A binder for the PucR C-terminal helix-turn-helix domain-containing protein, from unclassified Chloroflexota, faces a site of mixed chemistry. Leucine-rich helices lie beside a loop with exposed backbone, and charged side chains are scattered around both. Covering such a surface displaces water, which is favorable for nonpolar groups but costly for any polar group left without a partner.

The target sequence is: MAIATSGLSIASDDAARPPLRLAVTDAAALGRFCARVLGPLASERHADLRRTLEEYIRSHGSQSSVSRSLYLHRNTVRQRLRRIEELTRADLDDPEQRLLLQLALLGHAELERTRRDT

The starting design, a helical minibinder of 94 residues, is: DDEDDEDDEDEEEYEELLARLMDLRYQYKQLELSQILNALFSNEEELSEEEWMAAAAKLYEEAKQSEAYQSEEMREIEEEMEEVEEEMEELEEQ

This is the structural model for those sequences.
Amino acid sequence: MAIATSGLSIASDDAARPPLRLAVTDAAALGRFCARVLGPLASERHADLRRTLEEYIRSHGSQSSVSRSLYLHRNTVRQRLRRIEELTRADLDDPEQRLLLQLALLGHAELERTRRDT
Amino acid sequence: DDEDDEDDEDEEEYEELLARLMDLRYQYKQLELSQILNALFSNEEELSEEEWMAAAAKLYEEAKQSEAYQSEEMREIEEEMEEVEEEMEELEEQ
């Protein structure tokens, strides 16, 4: 390992390789993580729910911002968020569970993008 | 009707700067999260859901405080955020 100079190696490897937003070495493990965290929400049929969750996280949990950004009635946003909680078994009011969801959404999007490029 | 005076352009410029700042913050966040995913999946051991949560939270806090997780792209975005914030602050003083 040419870059294993000490315990600070995460930024020194092919980290200069652009774009380096996500350089996961084990795509299968990432896939298992995303499937575990998202559960059925990862399915292609729920892309609209994933978009709703992304907007909810981007807006720091503001349902009214989600409603405006996605052009949805507030009742629809509330119903989608409850459905998201059912599918993921997550509590969206828990910041650490939201962090896991953010990570899984990011990983899922990257895996989808990689499949399209192949 | 004085709709093209400097006050209207300042308000439009402020709104554009705010939108740019929010976009930069989102990009920075995505890069931080990418670093966390890279760190999580450099270890081939499987983790339980509780272990994932604790590890992600720990890495997230370390990334916020450690330059080791900050790539050159993240530093460039941070510099641009500072420039945008300074421009917005100048407009707010008017």
């Amino acid at each position: 390992m040419a870059i294993a100079t000490s315990g600070l190696s995460i930024a020194s490897d092919d980290a200069a390789r652009p774009p380096l937003r996500l350089a996961v070495t084990d795509a299968a493990a990432l896939g298992r993580f995303c499937a575990r965290v998202l559960g059925p929400l990862a399915s292609e049929r729920h892309a609209d729910l994933r978009r709703t969750l992304e907007e909810y996280i981007r807006s720091h949990g503001s349902q009214s911002s989600v409603s405006r950004s996605l052009y949805l009635h507030r009742n629809t946003v509330r119903q989608r968020l409850r459905r998201i909680e059912e599918l993921t078994r997550a509590d969206l009011d828990d910041p650490e569970q939201r962090l896991l969801l953010q990570l899984a959404l990011l990983g899922h999007a990257e895996l989808e993008r990689t499949r399209r490029d192949t | 009707d004085d709709e093209d005076d400097e006050d209207d352009e300042d308000e439009e410029e402020y709104e554009e700067l705010l939108a740019r700042l929010m976009d930069l913050r989102y990009q920075y966040k995505q890069l931080e999260l990418s670093q966390i995913l890279n760190a999580l999946f450099s270890n081939e051991e499987e983790l339980s859901e509780e272990e994932w949560m604790a590890a992600a939270a720990k890495l997230y806090e370390e990334a916020k405080q450690s330059e080791a997780y900050q790539s050159e792209e993240m530093r460039e975005i941070e510099e641009e955020m500072e420039e945008v914030e300074e421009e917005m602050e100048e407009l707010e003083e008017q």

All structures and binding outcomes here are computed predictions, and none has been measured in an experiment.

At the start, the binder's first helix supplies most of the interface. Its L33, I36 and L37 meet target L103, while its N38 and F41 lie along the target loop around A23 and V24. The second helix adds W52 and M53. Each variant is made from the working design, meaning the best so far, and is compared with it.

Against the target, A68N makes for a binder predicted to be essentially unchanged. Binder position 68 lies in a loop, where neither alanine nor asparagine keeps a steady hold on the target. The pose shifts, bringing binder E49 against target R36 and parting binder S34 from target L22, among other changes, but no net benefit emerges. The substitution is not kept.

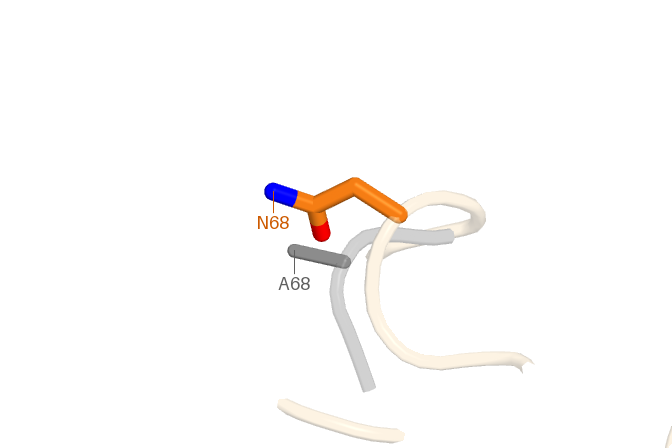
A68N, with the old binder laid onto the new pose, shows the old side chain in gray and the new in orange; target residues, blue in close-ups, are too distant to be drawn here. Only one of the repeated predictions is pictured each time, with dashes for its possible hydrogen bonds; only those that persist from model to model count as bonds in the text.

For Y26Q, L37Q and N38D together, the prediction is greatly weakened binding relative to the working design. All three sit on the first helix, where Y26 rests against target R58, L37 nestles among target L22, L30, L103 and L106, and N38 hydrogen-bonds to the backbone of target A23 and V24. The variant has no reliable pose, so its contacts are unknown. Glutamine plausibly suits a leucine pocket poorly, and aspartate lacks the hydrogen-bond donor of the asparagine side chain.

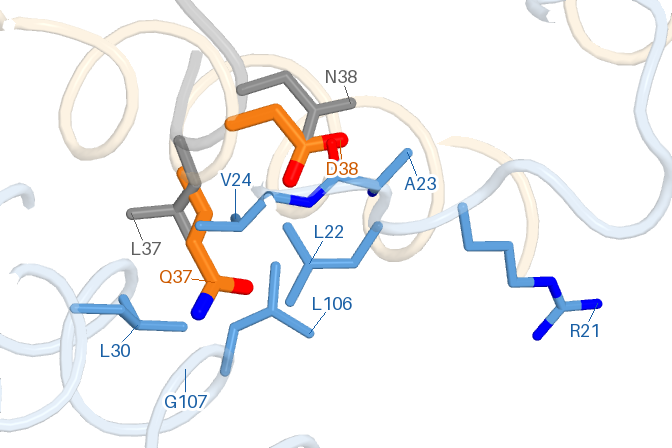
L37Q and N38D are laid onto the earlier pose, near target L22, A23, V24, L30 and L106.

Predicted binding to the target, given Q27G, L33Y, F41L and E44D, drops. Binder Q27 and E44 have no steady target partners, whereas L33 lies against target Q102 and L103, and F41 fits among target V24, A29, L30 and F33. The variant cannot be placed with confidence. Leucine may underfill the space of the phenyl ring, and glycine may loosen the first helix, but the effects cannot be separated.

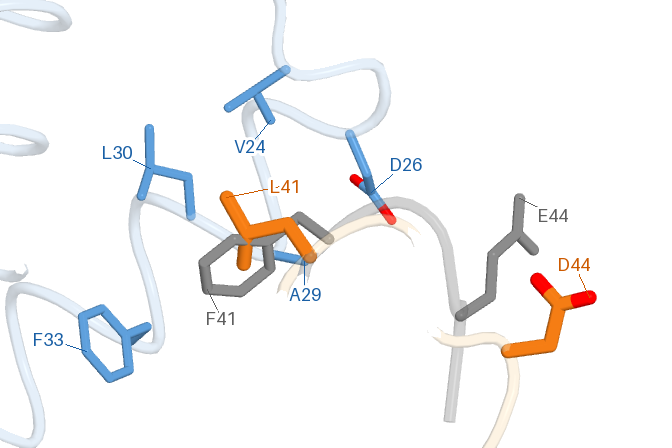
F41L and E44D are laid onto the earlier pose, with target V24, D26, A29, L30 and F33.

Against the target, Y26R, N38D and A68D make for a far worse binder in the prediction. No dependable pose results. Arginine at binder position 26 would put a positive charge near target R58, and aspartate at 38 again removes the amide that bonds to the target loop, while position 68 has no steady contact to lose. Both variants containing N38D fare very badly, which casts suspicion on it without isolating it.

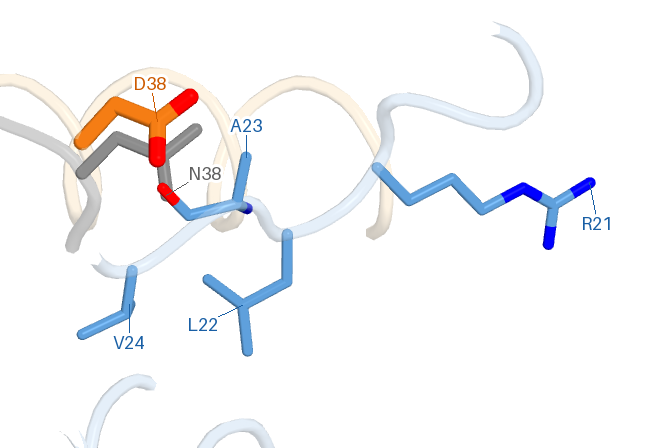
N38D is laid onto the earlier pose, beside target R21, L22, A23 and V24.

For L31Q, L33W, S34F and F41V, the computed verdict is much weaker binding than the working design. The original first-helix residues touch the target at R21, at Q102 and L103, at L22, and in the pocket by F33, respectively. With the new pose uncertain, one reasonable inference is that large rings at binder positions 33 and 34 crowd the interface while valine at 41 falls short of its pocket.

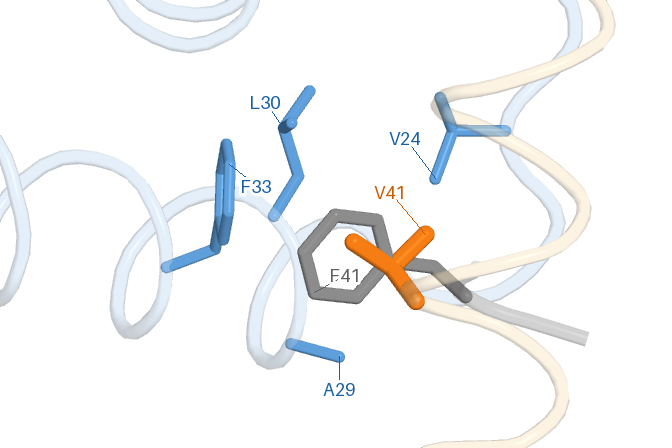
F41V is shown with target V24, A29, L30 and F33.

Modelled binding, given M53E, stays about level. On the binder's second helix, methionine lies against target E96 and L100, and glutamate keeps both contacts despite bringing its negative charge close to that of E96. The position appears tolerant, but the working design retains methionine.

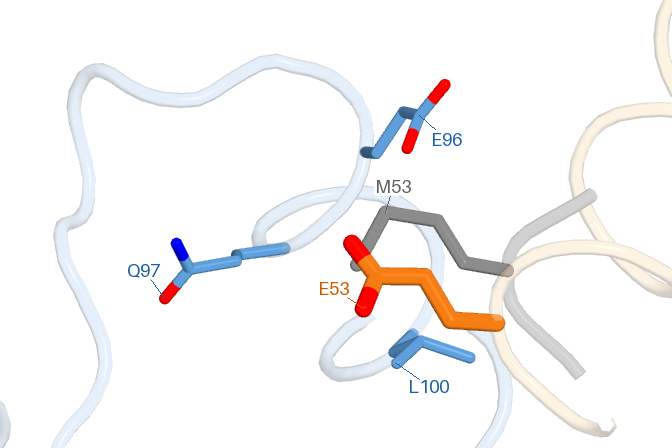
M53E is shown with target E96, Q97 and L100.

Against the target, D4L, Y26L, L33G and S34V make for a binder expected to be worse. Binder D4 sits in a loop without steady contact, while Y26 meets target R58, L33 meets target Q102 and L103, and S34 meets target L22. The new contacts cannot be read reliably. Glycine at 33 both removes a nonpolar side chain and favors helix less, making it a plausible contributor.

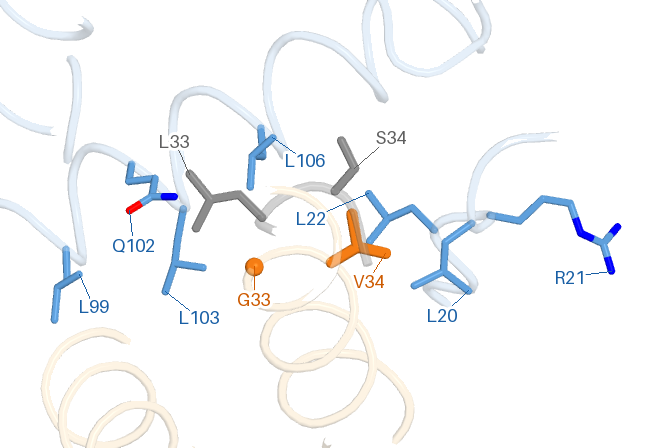
S34V and L33G are shown near target L20, L22, L99, Q102, L103 and L106.

For L37K, E46I and M53I, the prediction is sharply weakened binding relative to the working design. No trustworthy pose emerges. Binder E46 is a loop residue with no steady partner, and M53, against target E96 and L100, has already tolerated one replacement. The likeliest cause is therefore lysine at 37, which would bury a charge among the target's leucines.

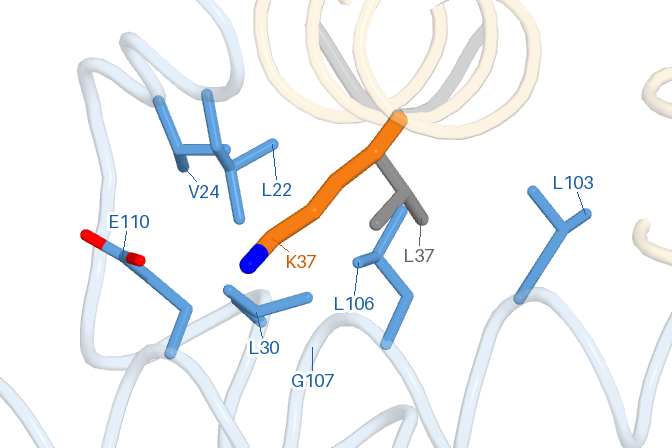
L37K is laid onto the earlier pose, among target L22, V24, L30, L103, L106 and E110.

Computed binding, given L37M, E46Q and E49D, drops. Binder E46 has no steady contact and E49 only grazes target R36, so attention again falls on L37, although the variant's pose is unresolved. Methionine stays nonpolar but is more flexible and unbranched, so the leucine pocket may select for shape as well. The starting sequence remains the working design.

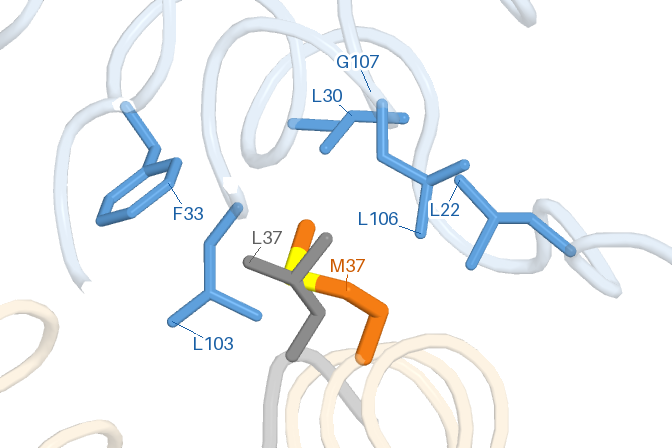
L37M is shown among target L22, L30, F33, L103 and L106.

Against the target, A57L makes for a better predicted binder. Alanine on the second helix scarcely reaches target E96 and L99, whereas leucine settles against E96, whose side chain offers nonpolar carbons beneath its charge. The pose also shifts: binder S42 gains a hydrogen bond to the backbone of target T25 as binder F41 loses its bond to that residue, and binder W52 meets target R32. The gain may reflect the longer reach, the repositioning or both. A57L is carried forward.

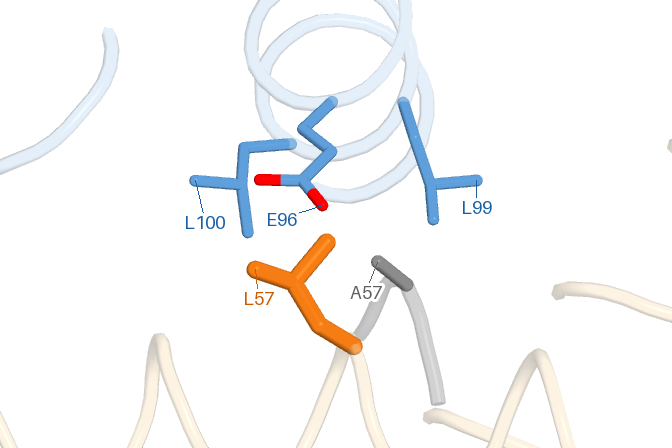
A57L is shown with target E96, L99 and L100.

For R25Q and K29S, the computed verdict is improved binding relative to the working design. On the first helix, R25 has no steady partner and K29 only brushes target Q102. Now Q25 hydrogen-bonds to target H60, S29 hydrogen-bonds to target Q102, and binder L33 also reaches target L99. Shorter polar side chains seem to fit here better than long positive ones. Both substitutions are kept.

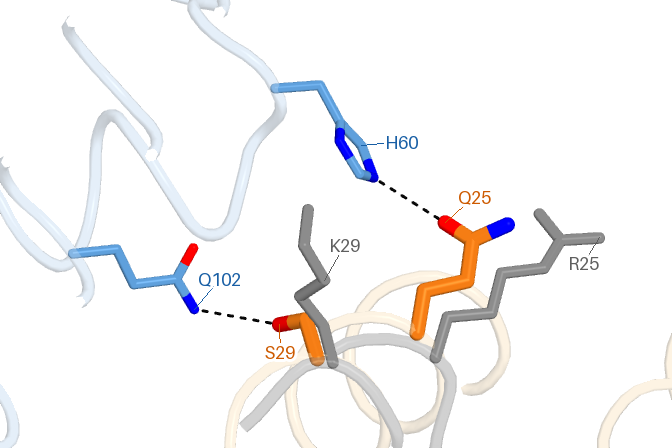
K29S and R25Q are shown with target H60 and Q102.

Predicted binding, given L31F, W52E, S71T and E72P, rises. Binder L31 by now only grazes target L20, while the larger F31 rests against both L20 and R17. Binder position 52 trades tryptophan's packing against target R32 and F33 for a salt bridge to target R36. Neither T71 nor P72 holds a steady contact, but the pose shifts, and E73 and E76 of the binder's third helix engage target R17. Added packing and charge pairing may both help, and all four substitutions join the working design.

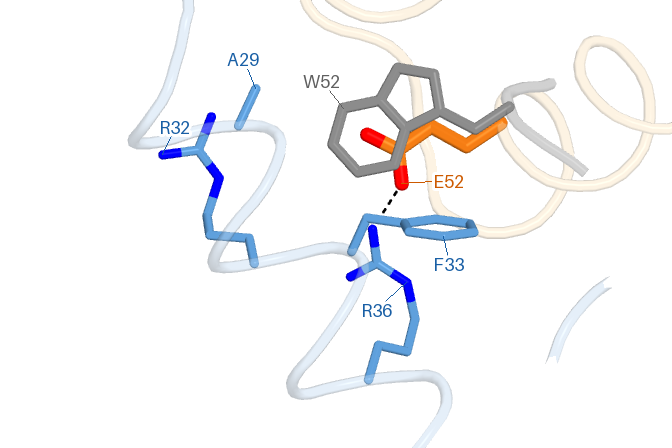
W52E is shown with target A29, R32, F33 and R36.

Against the target, Y26L makes for a binder predicted to be worse. The first-helix tyrosine spans target I57 and R58, while leucine reaches only R58. Binder M22 also loses touch with target S59 and H60, and binder S29 loses its hydrogen bond to target Q102. Because this substitution stands alone, the loss can be assigned to it, and the broad ring probably helps seat this stretch of helix. Tyrosine stays.

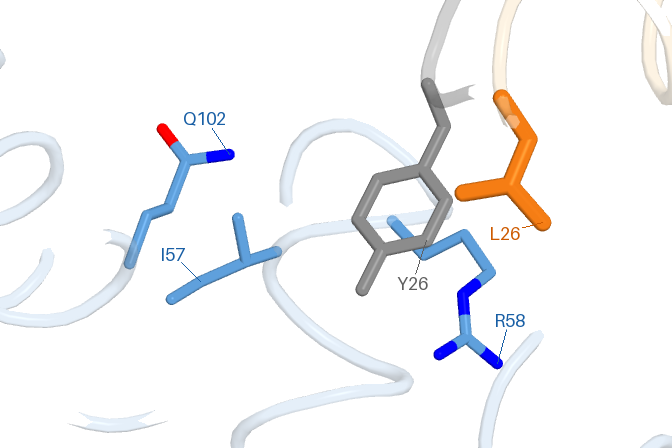
Y26L is shown with target I57, R58 and Q102.

For Q25R, F41M, Y69F and P72E, the prediction is far weaker binding than the working design. Binder position 25 only skims target H60 before and after, and positions 69 and 72 have no steady contacts. Methionine at 41 still meets target A29, L30 and F33, but loses V24 and the backbone-to-backbone hydrogen bonds with T25 and D26. In the shifted pose, binder L37 also leaves target L103. The rigid phenyl ring may therefore both fill its pocket and align the backbones, although F41M is not tested alone.

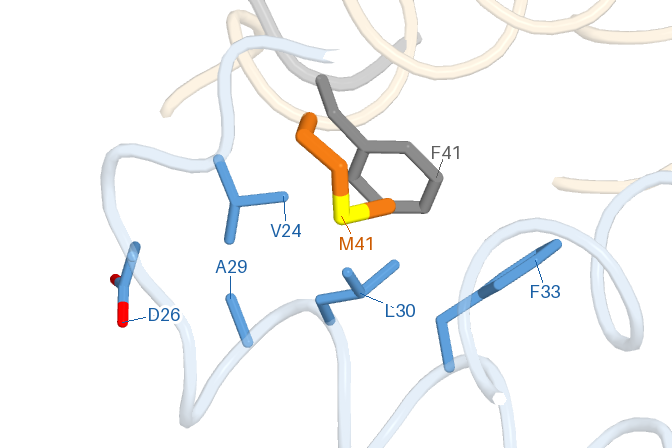
F41M is shown with target V24, D26, A29, L30 and F33.

Modelled binding, given Q25E, E49D and M53V, rises. Glutamate at binder position 25 turns a glancing contact with target H60 into a hydrogen bond. On the second helix, D49 keeps its predecessor's contact with target R36 and adds a salt bridge, perhaps because the shorter side chain places the same charge better. V53 lies against target L100, as methionine does. All three are carried forward, with their individual shares unknown.

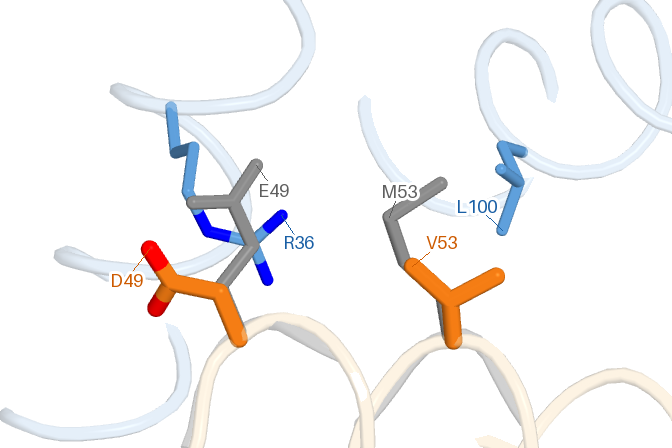
M53V and E49D are shown with target R36 and L100.

Against the target, F31L, L33Y, S42Q and E76W make for a binder computed to be worse. Binder L31 still meets target L20. Y33 retains the leucine's contacts and hydrogen-bonds to target Q102, but binder S29 and Q30 lose their own bonds to that residue. Q42 gives up serine's bond to the backbone of target A23, and W76 forfeits the salt bridge to target R17. The new hydrogen bonding apparently fails to repay these losses.

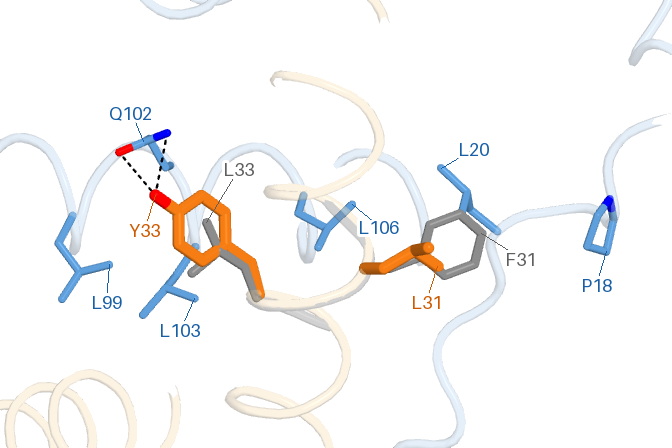
L33Y and F31L are shown near target P18, L20, L99, Q102 and L103.

For A19N, S34V and N43Q, the prediction is greatly weakened binding relative to the working design. Binder positions 19 and 43 make no steady contact in either form. Valine at 34 touches target L22 as well as serine's partner L20, but the pose shifts, separating binder L33 from target L99, L37 from target L30, and S42 from the backbone of target A23. The branched side chain may wedge the first helix out of place, though the contacts do not fully explain so large a drop. The working design is unchanged.

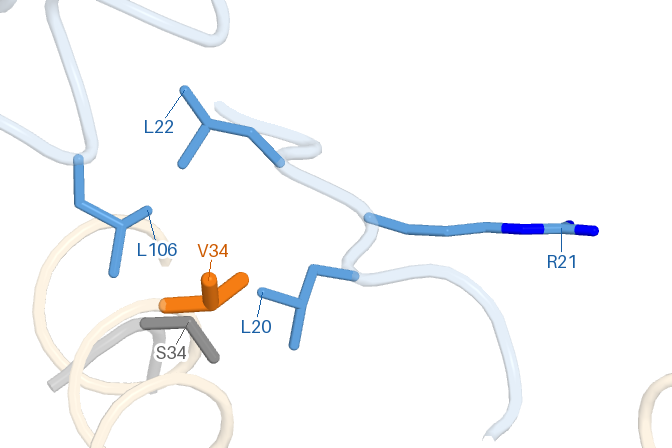
S34V is shown with target L20, R21, L22 and L106.

The best design overall is thus the one completed by Q25E, E49D and M53V. Relative to the start it carries R25E, K29S, L31F, E49D, W52E, M53V, A57L, S71T and E72P. It is predicted to bind far better, and its interface is modelled with confidence.

Its sequence is: DDEDDEDDEDEEEYEELLARLMDLEYQYSQFELSQILNALFSNEEELSDEEEVAAALKLYEEAKQSEAYQTPEMREIEEEMEEVEEEMEELEEQ

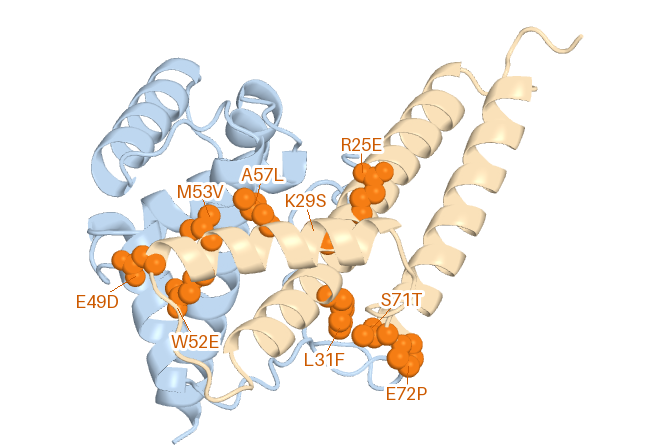
The whole final complex shows the target in pale blue and the binder in pale orange, with side chains that differ from the start as orange spheres.

For this target, the predictions favor a closely fitted nonpolar core on the binder's first helix: L37 in the leucine pocket, F41 among target V24, A29, L30 and F33, and L33 and I36 against target L103. They favor aromatic rings at binder positions 26 and 31, a small residue at 34, and leucine over alanine at 57, while position 53 is more permissive.

Around that core, the predictions favor polar groups with specific partners. Binder N38 and S42 bond to the target loop's backbone, E25 to target H60, and S29 and Q30 to target Q102. Acidic binder residues pair with the target's arginines, D49 and E52 with R36, and E76 and E80 with R17.

The changes to avoid, on these predictions, are polar or charged residues at binder position 37 (and possibly even methionine), aspartate at 38, loss of the ring at 26 or 41, and added bulk at 33 or 34. Among these preferences, only tyrosine at 26 and leucine at 57 rest on single substitutions, and the rest are inferred from contacts and from substitutions made together.